User: A phenylalanine follows two prolines in a loop of my target, an FHA domain-containing protein from an Anaerolineae bacterium. How does this 88-residue minibinder meet it?

Target: MYIASNGSPLTICLSVGGHKRNIVLPVDKTIHLGRIDTTLGVFPEIDFTLDGPEAKSVSRRHACISRTPKGILVEDLGSVTGTFVNDERIPPFFPELLDDGDELQLGKLRVHVNINNTVYAEALPL

Starting binder: SLSPAELRRLRRRRLKARIKRLRERILAAYMRWRRRNPGEQPPPPPDYYYADEGGPPPPAPEGYAKFNMAPYRREYLRLLRAYLESLP

The two are predicted to dock like this:
């Protein structure tokens, strides 16, 4: 079966210290950044609960990252401690463009962002 | 006269500058609200969740009228979309 490959995934790598997370983002995908809370039913795709003491400043629903056809956006979801891109606070509910090499802060937690056009085998378009 | 490519680049720069100015106003308004409401999380815009959750909109939380960013959000998203569409 031929499937058009015009939706090739982008990969973002979120690095906290030495801990790296590679996330495949097809067009129109949104992922949530925060901390898991099973009592409230909060299950962000990226859970920072175990990323050291600064992760305690991360809200359960802190931010989201969205893939658009032209780039990747980050949006603060009304977090308690705020979201910062390259040391500049972004207002809540107003998406901002992320570029390769940007530094994202979720409160006190610093997250380095790398963006590339890598296709993972497990995310096969087939 | 400017080439089509130069016109597109100029339009991109103007959009980016408008977005930056609007973001600065939005952030200033948010920071004023935050000083008046320490420890509180900002409410989402009134229409932020309704498309995904259904049902009638919830009542506006206390103080929401002072931090209703929905008109700013609509203009910001319009400009951001135009900017993204202008990228090569």
């Amino acid at each position: 079966m031929y499937i058009a490959s015009n939706g090739s995934p982008l990969t973002i790598c979120l690095s906290v210290g030495g801990h790296k997370r590679n996330i495949v983002l097809p067009v129109d995908k949104t992922i949530h950044l925060g901390r898991i809370d099973t009592t409230l039913g909060v299950f962000p795709e990226i859970d920072f609960t175990l990323d050291g003491p600064e992760a305690k400043s991360v809200s359960r629903r802190h931010a989201c990252i969205s893939r658009t056809p032209k780039g990747i956006l980050v949006e603060d979801l009304g977090s308690v401690t705020g979201t910062f891109v390259n040391d500049e606070r972004i207002p809540p509910f107003f998406p901002e463009l992320l570029d390769d090499g940007d530094e994202l802060q979720l409160g006190k937690l610093r997250v380095h962002v790398n963006i590339n056009n890598t296709v993972y085998a497990e995310a096969l378009p087939l | 006269s400017l080439s089509p490519a130069e016109l597109r680049r100029l339009r991109r720069r103007r959009l980016k500058a408008r977005i930056k100015r609007l973001r600065e106003r939005i952030l200033a308004a948010y920071m004023r609200w935050r000083r008046r409401n320490p420890g509180e999380q900002p409410p989402p815009p009134p229409d932020y969740y309704y498309a995904d959750e259904g049902g009638p909109p919830p009542p506006a939380p206390e103080g929401y009228a002072k931090f209703n960013m929905a008109p700013y959000r609509r203009e910001y998203l319009r400009l951001l979309r135009a900017y993204l569409e202008s990228l090569p």

Advisor: That residue, target F93, touches binder P44, P45, Y48 and R73, while two binder helices cover the surrounding target stretch from R89 to E96. All structures and binding outcomes here are computed, not measured. Each variant is compared with its parent, the best design so far.

User: Does binding get worse or better with Y76Q/L84I?

Advisor: Far worse, the predictions say. In the second helix, binder Y76 lies against target F94 and P95 and hydrogen-bonds to E96 and the P95 backbone. Glutamine keeps only the F94 contact, a loss that probably outweighs the new packing of I84 against target L97.

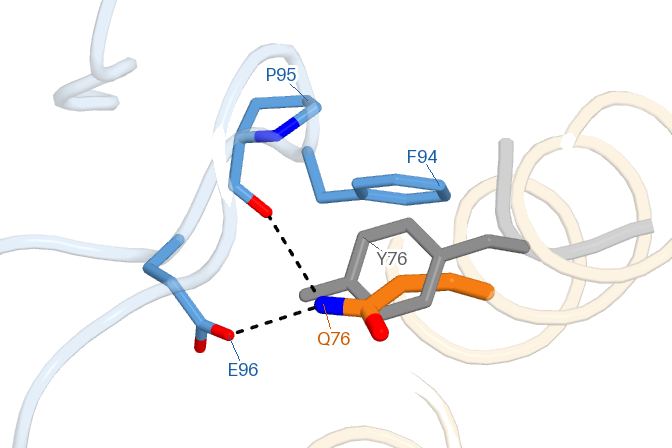
Y76Q beside target F94, P95 and E96, with the old side chain gray, the new one orange and the target blue. In every panel, a dashed line is a polar contact in that particular model; the description keeps to bonds found in a majority of the models.

User: What consequence does L80V/L84W have?

Advisor: Predicted binding becomes much weaker. The parent's L80 rests on target L73 and P95, and its L84 on target K70. The variant cannot be placed reliably, so the cause is unclear.

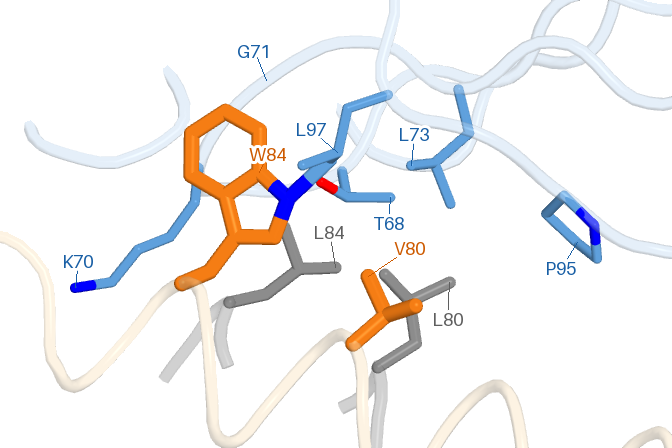
L80V/L84W near target K70, L73, P95 and L97.

User: Assume R23N/P42N is introduced. Is binding predicted to drop?

Advisor: Yes, sharply. In the first helix, N23 reduces a salt bridge with target E96 to a hydrogen bond. In the binder's loop, N42 loses proline's packing against target G78 and P92. The binder shifts, and its P44 and P45 leave target F93.

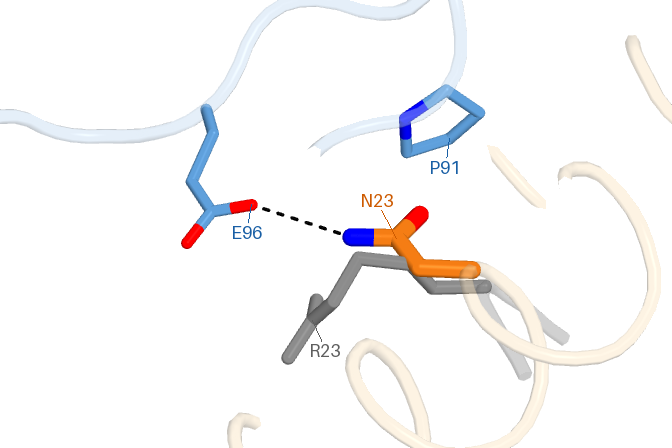
R23N with target P91 and E96.

User: Weaker or stronger with Y30F/Q41R?

Advisor: Stronger, as modelled, and this becomes the parent. Lacking the hydroxyl, F30 touches target R89 as well as P92. Binder R41 stays against target V80 and adds hydrogen bonds to the target backbone at R61, L77 and G78. Either substitution could be responsible.

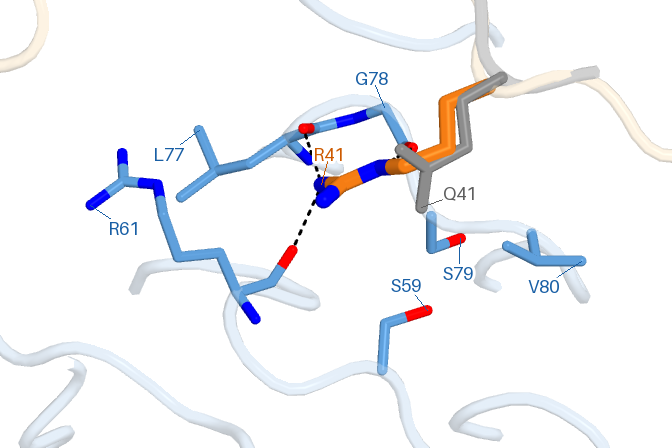
Q41R with target R61, L77, G78 and V80.

User: Is binding worse or better with R34M/D52E?

Advisor: Neither is expected, so the parent stays. M34 removes a positive charge near target R89, while E52 loosens a contact with target H32. The effects may be small or may cancel.

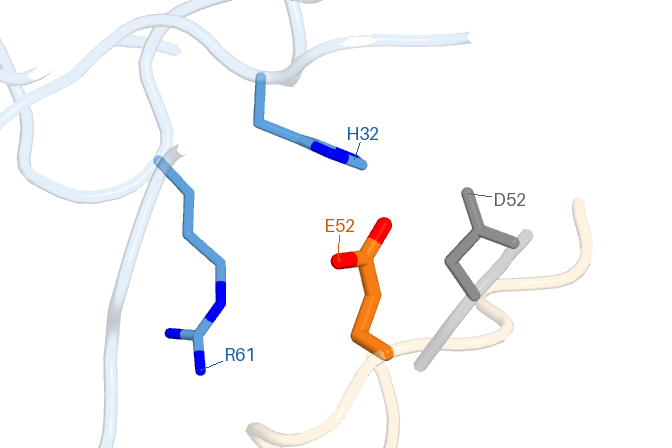
D52E near target H32 and R61, with the old binder laid onto the new pose.

User: What does R23N/R41H do to binding?

Advisor: It becomes much weaker in the prediction. N23 again gives up the salt bridge to target E96, and the shorter H41 loses arginine's hydrogen bonds as the binder moves. Two poor variants now share R23N, which suggests the charge pair matters, though neither isolates it.

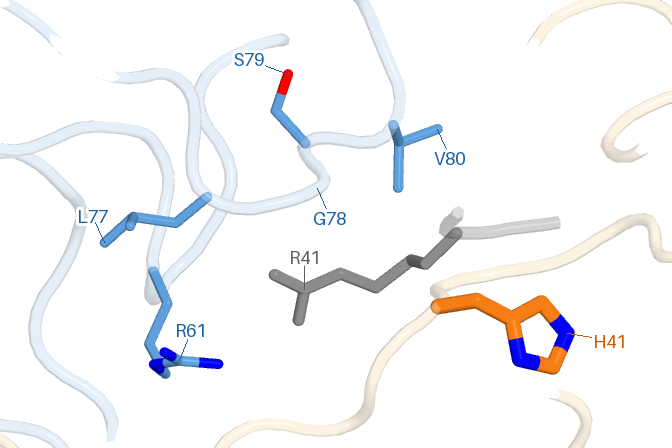
R41H with target R61, L77, G78 and V80.

User: Is binding predicted to drop with L80Y/Y83F?

Advisor: Yes, steeply. Y80 abandons leucine's contacts with target L73 and P95 for E96 and the L97 backbone, and binder F83 finds no lasting partner. An aromatic ring may be too bulky for the spot leucine fills.

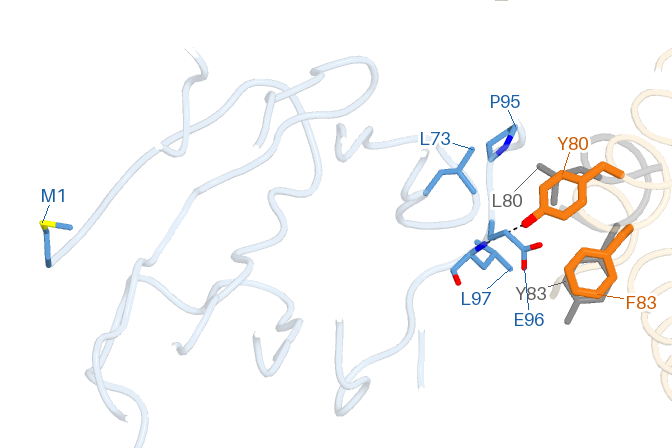
L80Y/Y83F near target L73, P95, E96 and L97.

User: Weaker or stronger with M31E/L77Y?

Advisor: Weaker, by prediction. Binder position 31 only grazes target R89 before and after, and binder Y77 sits on target P95 as leucine does. The contacts don't explain the decline.

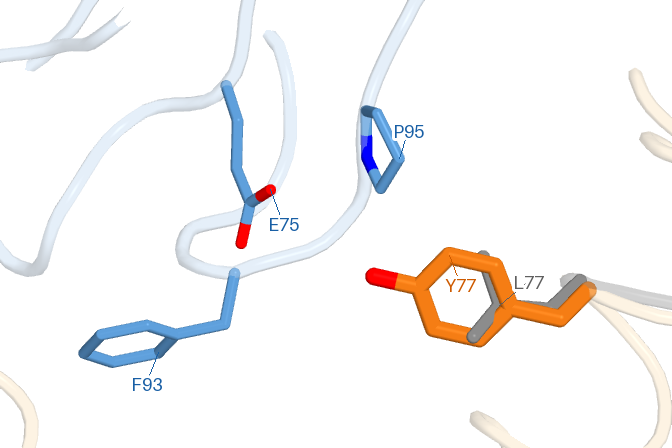
Binder L77Y with target E75, F93 and P95.

User: Does K16E/Y76K make binding worse or better?

Advisor: Far worse, as computed. Binder position 16 has no stable contact either way. K76 forms a salt bridge with target E75 but loses tyrosine's hold on target P95 and E96, and the binder shifts, parting its Y48 from E75. A new salt bridge can come at the expense of existing contacts.

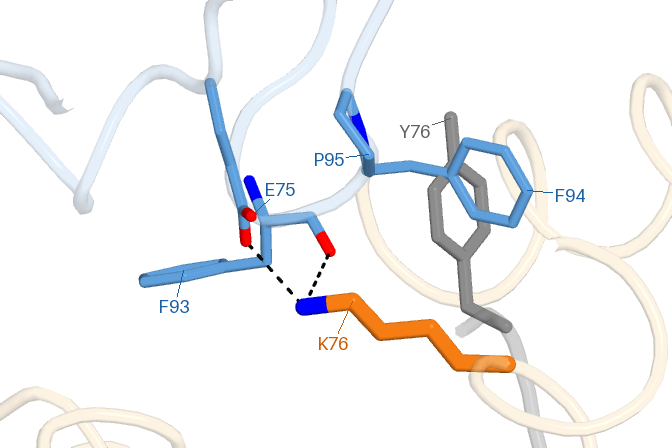
Y76K near target E75, F93, F94 and P95, with the old binder laid onto the new pose.

User: What effect does R41E/E62P have?

Advisor: Essentially none on predicted binding, and the parent stays. E41 keeps the contact with target V80 but loses the backbone hydrogen bonds, while binder position 62 remains disengaged. Those bonds therefore look dispensable, hinting that F30 contributes to the earlier gain.

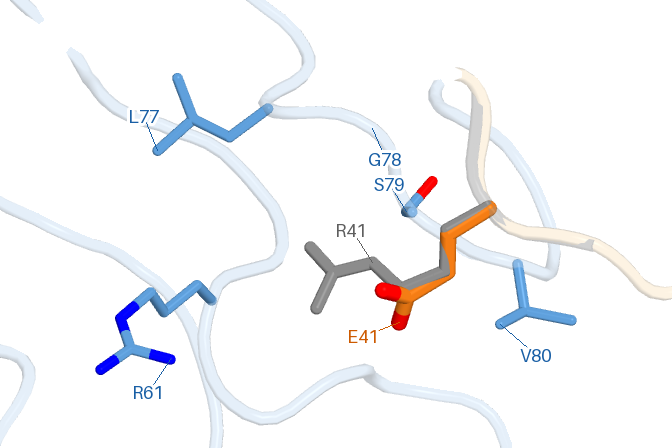
R41E with target R61, L77, G78 and V80.

User: Suppose F30Y/R41P is introduced. Is binding expected to fall?

Advisor: Yes, it is expected to fall. Restoring the hydroxyl at binder position 30 removes the packing against target R89, and P41 leaves target V80, merely brushing G78. Either loss could matter.

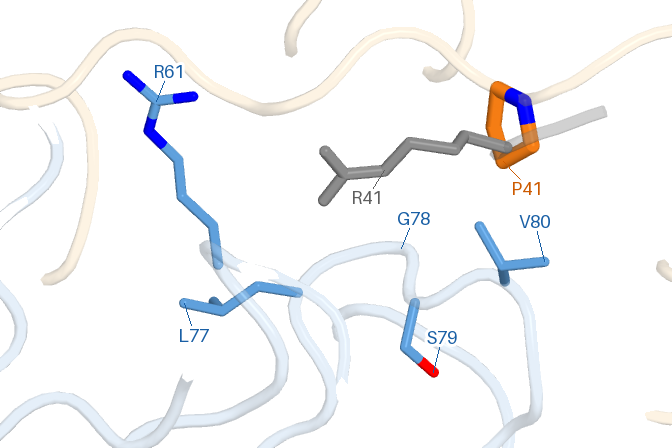
R41P with target R61, L77, G78 and V80.

User: Weaker or stronger with P45Y/E53D?

Advisor: Much weaker, as modelled. Y45 loses proline's contact with target F93, and the shorter D53 loses a salt bridge to target R61. The binder also repositions, perhaps because rigid proline helps shape its loop.

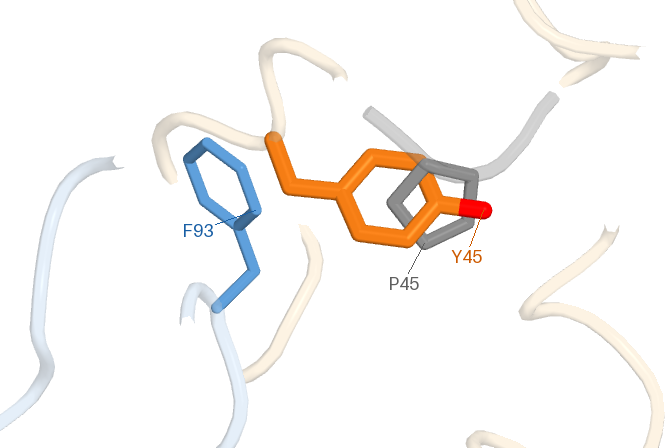
P45Y beside target F93, with the old binder laid onto the new pose.

User: Is F30W/A51M worse or better for binding?

Advisor: Worse, the predictions indicate. W30 keeps target P92 but loses R89, as tyrosine does, so phenylalanine may fit this spot best. Binder position 51 makes no consistent contact, though nearby E53 loses its salt bridge to target R61.

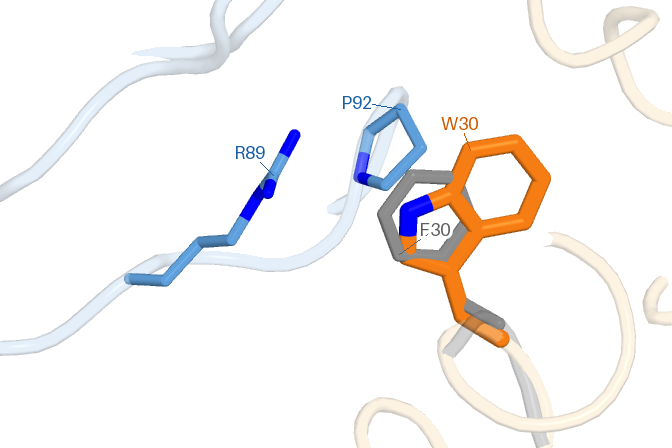
F30W with target R89 and P92.

User: What consequence does R23Y/R73Y have?

Advisor: Computed binding becomes far weaker. The parent's R23 pairs with target E96, and its R73 bonds to the backbone of target F93 while leaning on F94. Tyrosines plausibly cannot do these jobs, but the variant has no dependable pose to confirm that.

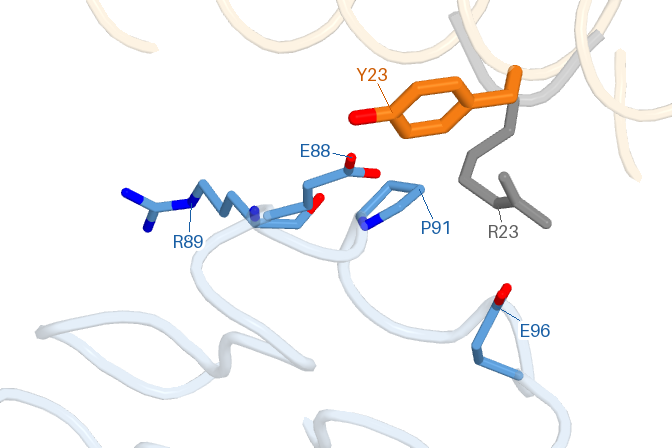
R23Y near target P91 and E96, with the variant laid onto the parent's pose.

User: With Y76R/E85A, is binding predicted to drop?

Advisor: Yes, greatly. Like lysine, R76 turns to target E75 and gives up P95 and E96 as the binder shifts. Binder position 85 hardly reaches target K70 in either form, so losing the tyrosine is the likelier cause.

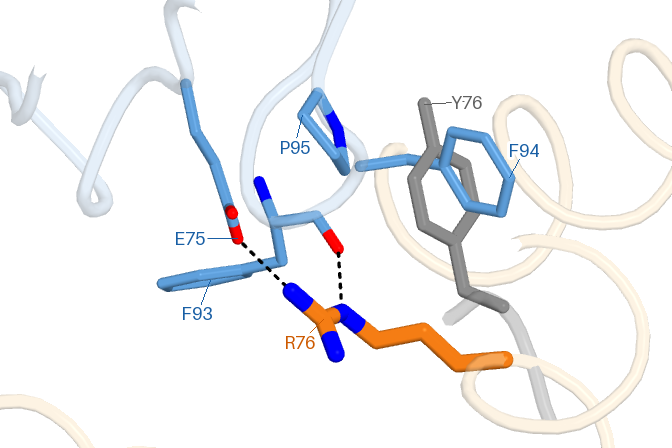
Y76R near target E75, F93, F94 and P95, with the old binder laid onto the new pose.

User: Weaker or stronger with I26A/Y48R?

Advisor: Stronger, by prediction, and both substitutions are kept. R48 turns a hydrogen bond with target E75 into a salt bridge and still lies against F93. The smaller A26 retains target P91 and F94. Binder R23 gains packing on target E96, although binder E53 loses its bridge to target R61. The new charge pair is a plausible cause, but neither substitution is tested alone.

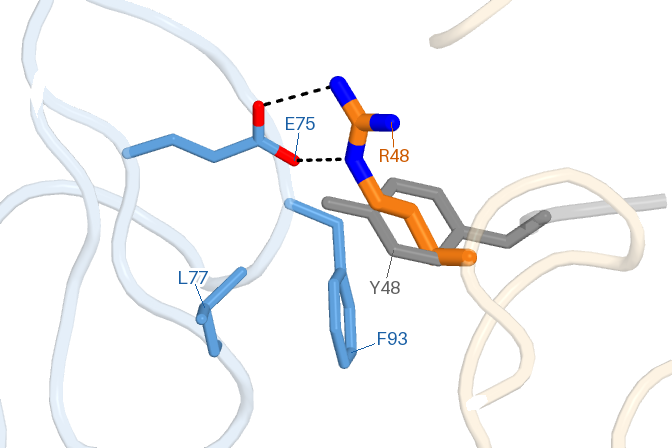
Y48R with target E75, L77 and F93.

User: Which design comes out best, and what does this target want?

Advisor: The best predicted binder carries I26A/Y30F/Q41R/Y48R: SLSPAELRRLRRRRLKARIKRLRERALAAFMRWRRRNPGERPPPPPDRYYADEGGPPPPAPEGYAKFNMAPYRREYLRLLRAYLESLP

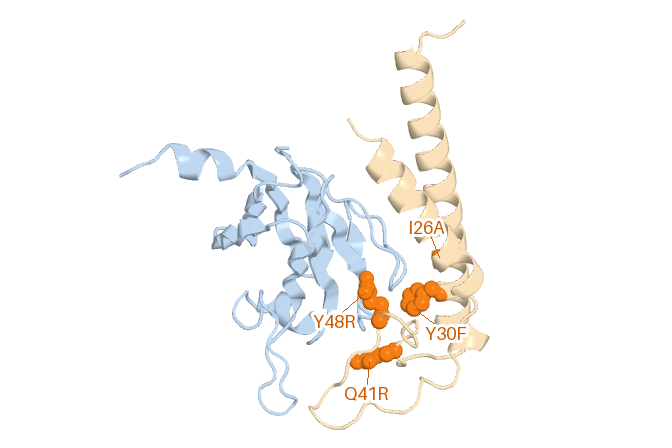
The final complex, with the target pale blue, the binder pale orange and side chains that differ from the start as orange spheres.

The predictions favor nonpolar cover for the target loop from P91 to P95. On the binder, that means phenylalanine at 30, prolines at 42 and 45, leucines at 77 and 80, and tyrosine at 76, which both packs and hydrogen-bonds. Alanine appears sufficient at 26.

Around that patch, they favor binder arginines: R23 for target E96, R48 for target E75, and R73 for the backbone of target F93. Binder position 41 seems less demanding, since glutamate is tolerated and R41 is not among the final design's contacts.

They disfavor variants that replace binder Y76, R23 or L80, put a larger ring at 30, or remove those loop prolines. Because the substitutions come in pairs, each single-position preference remains an inference.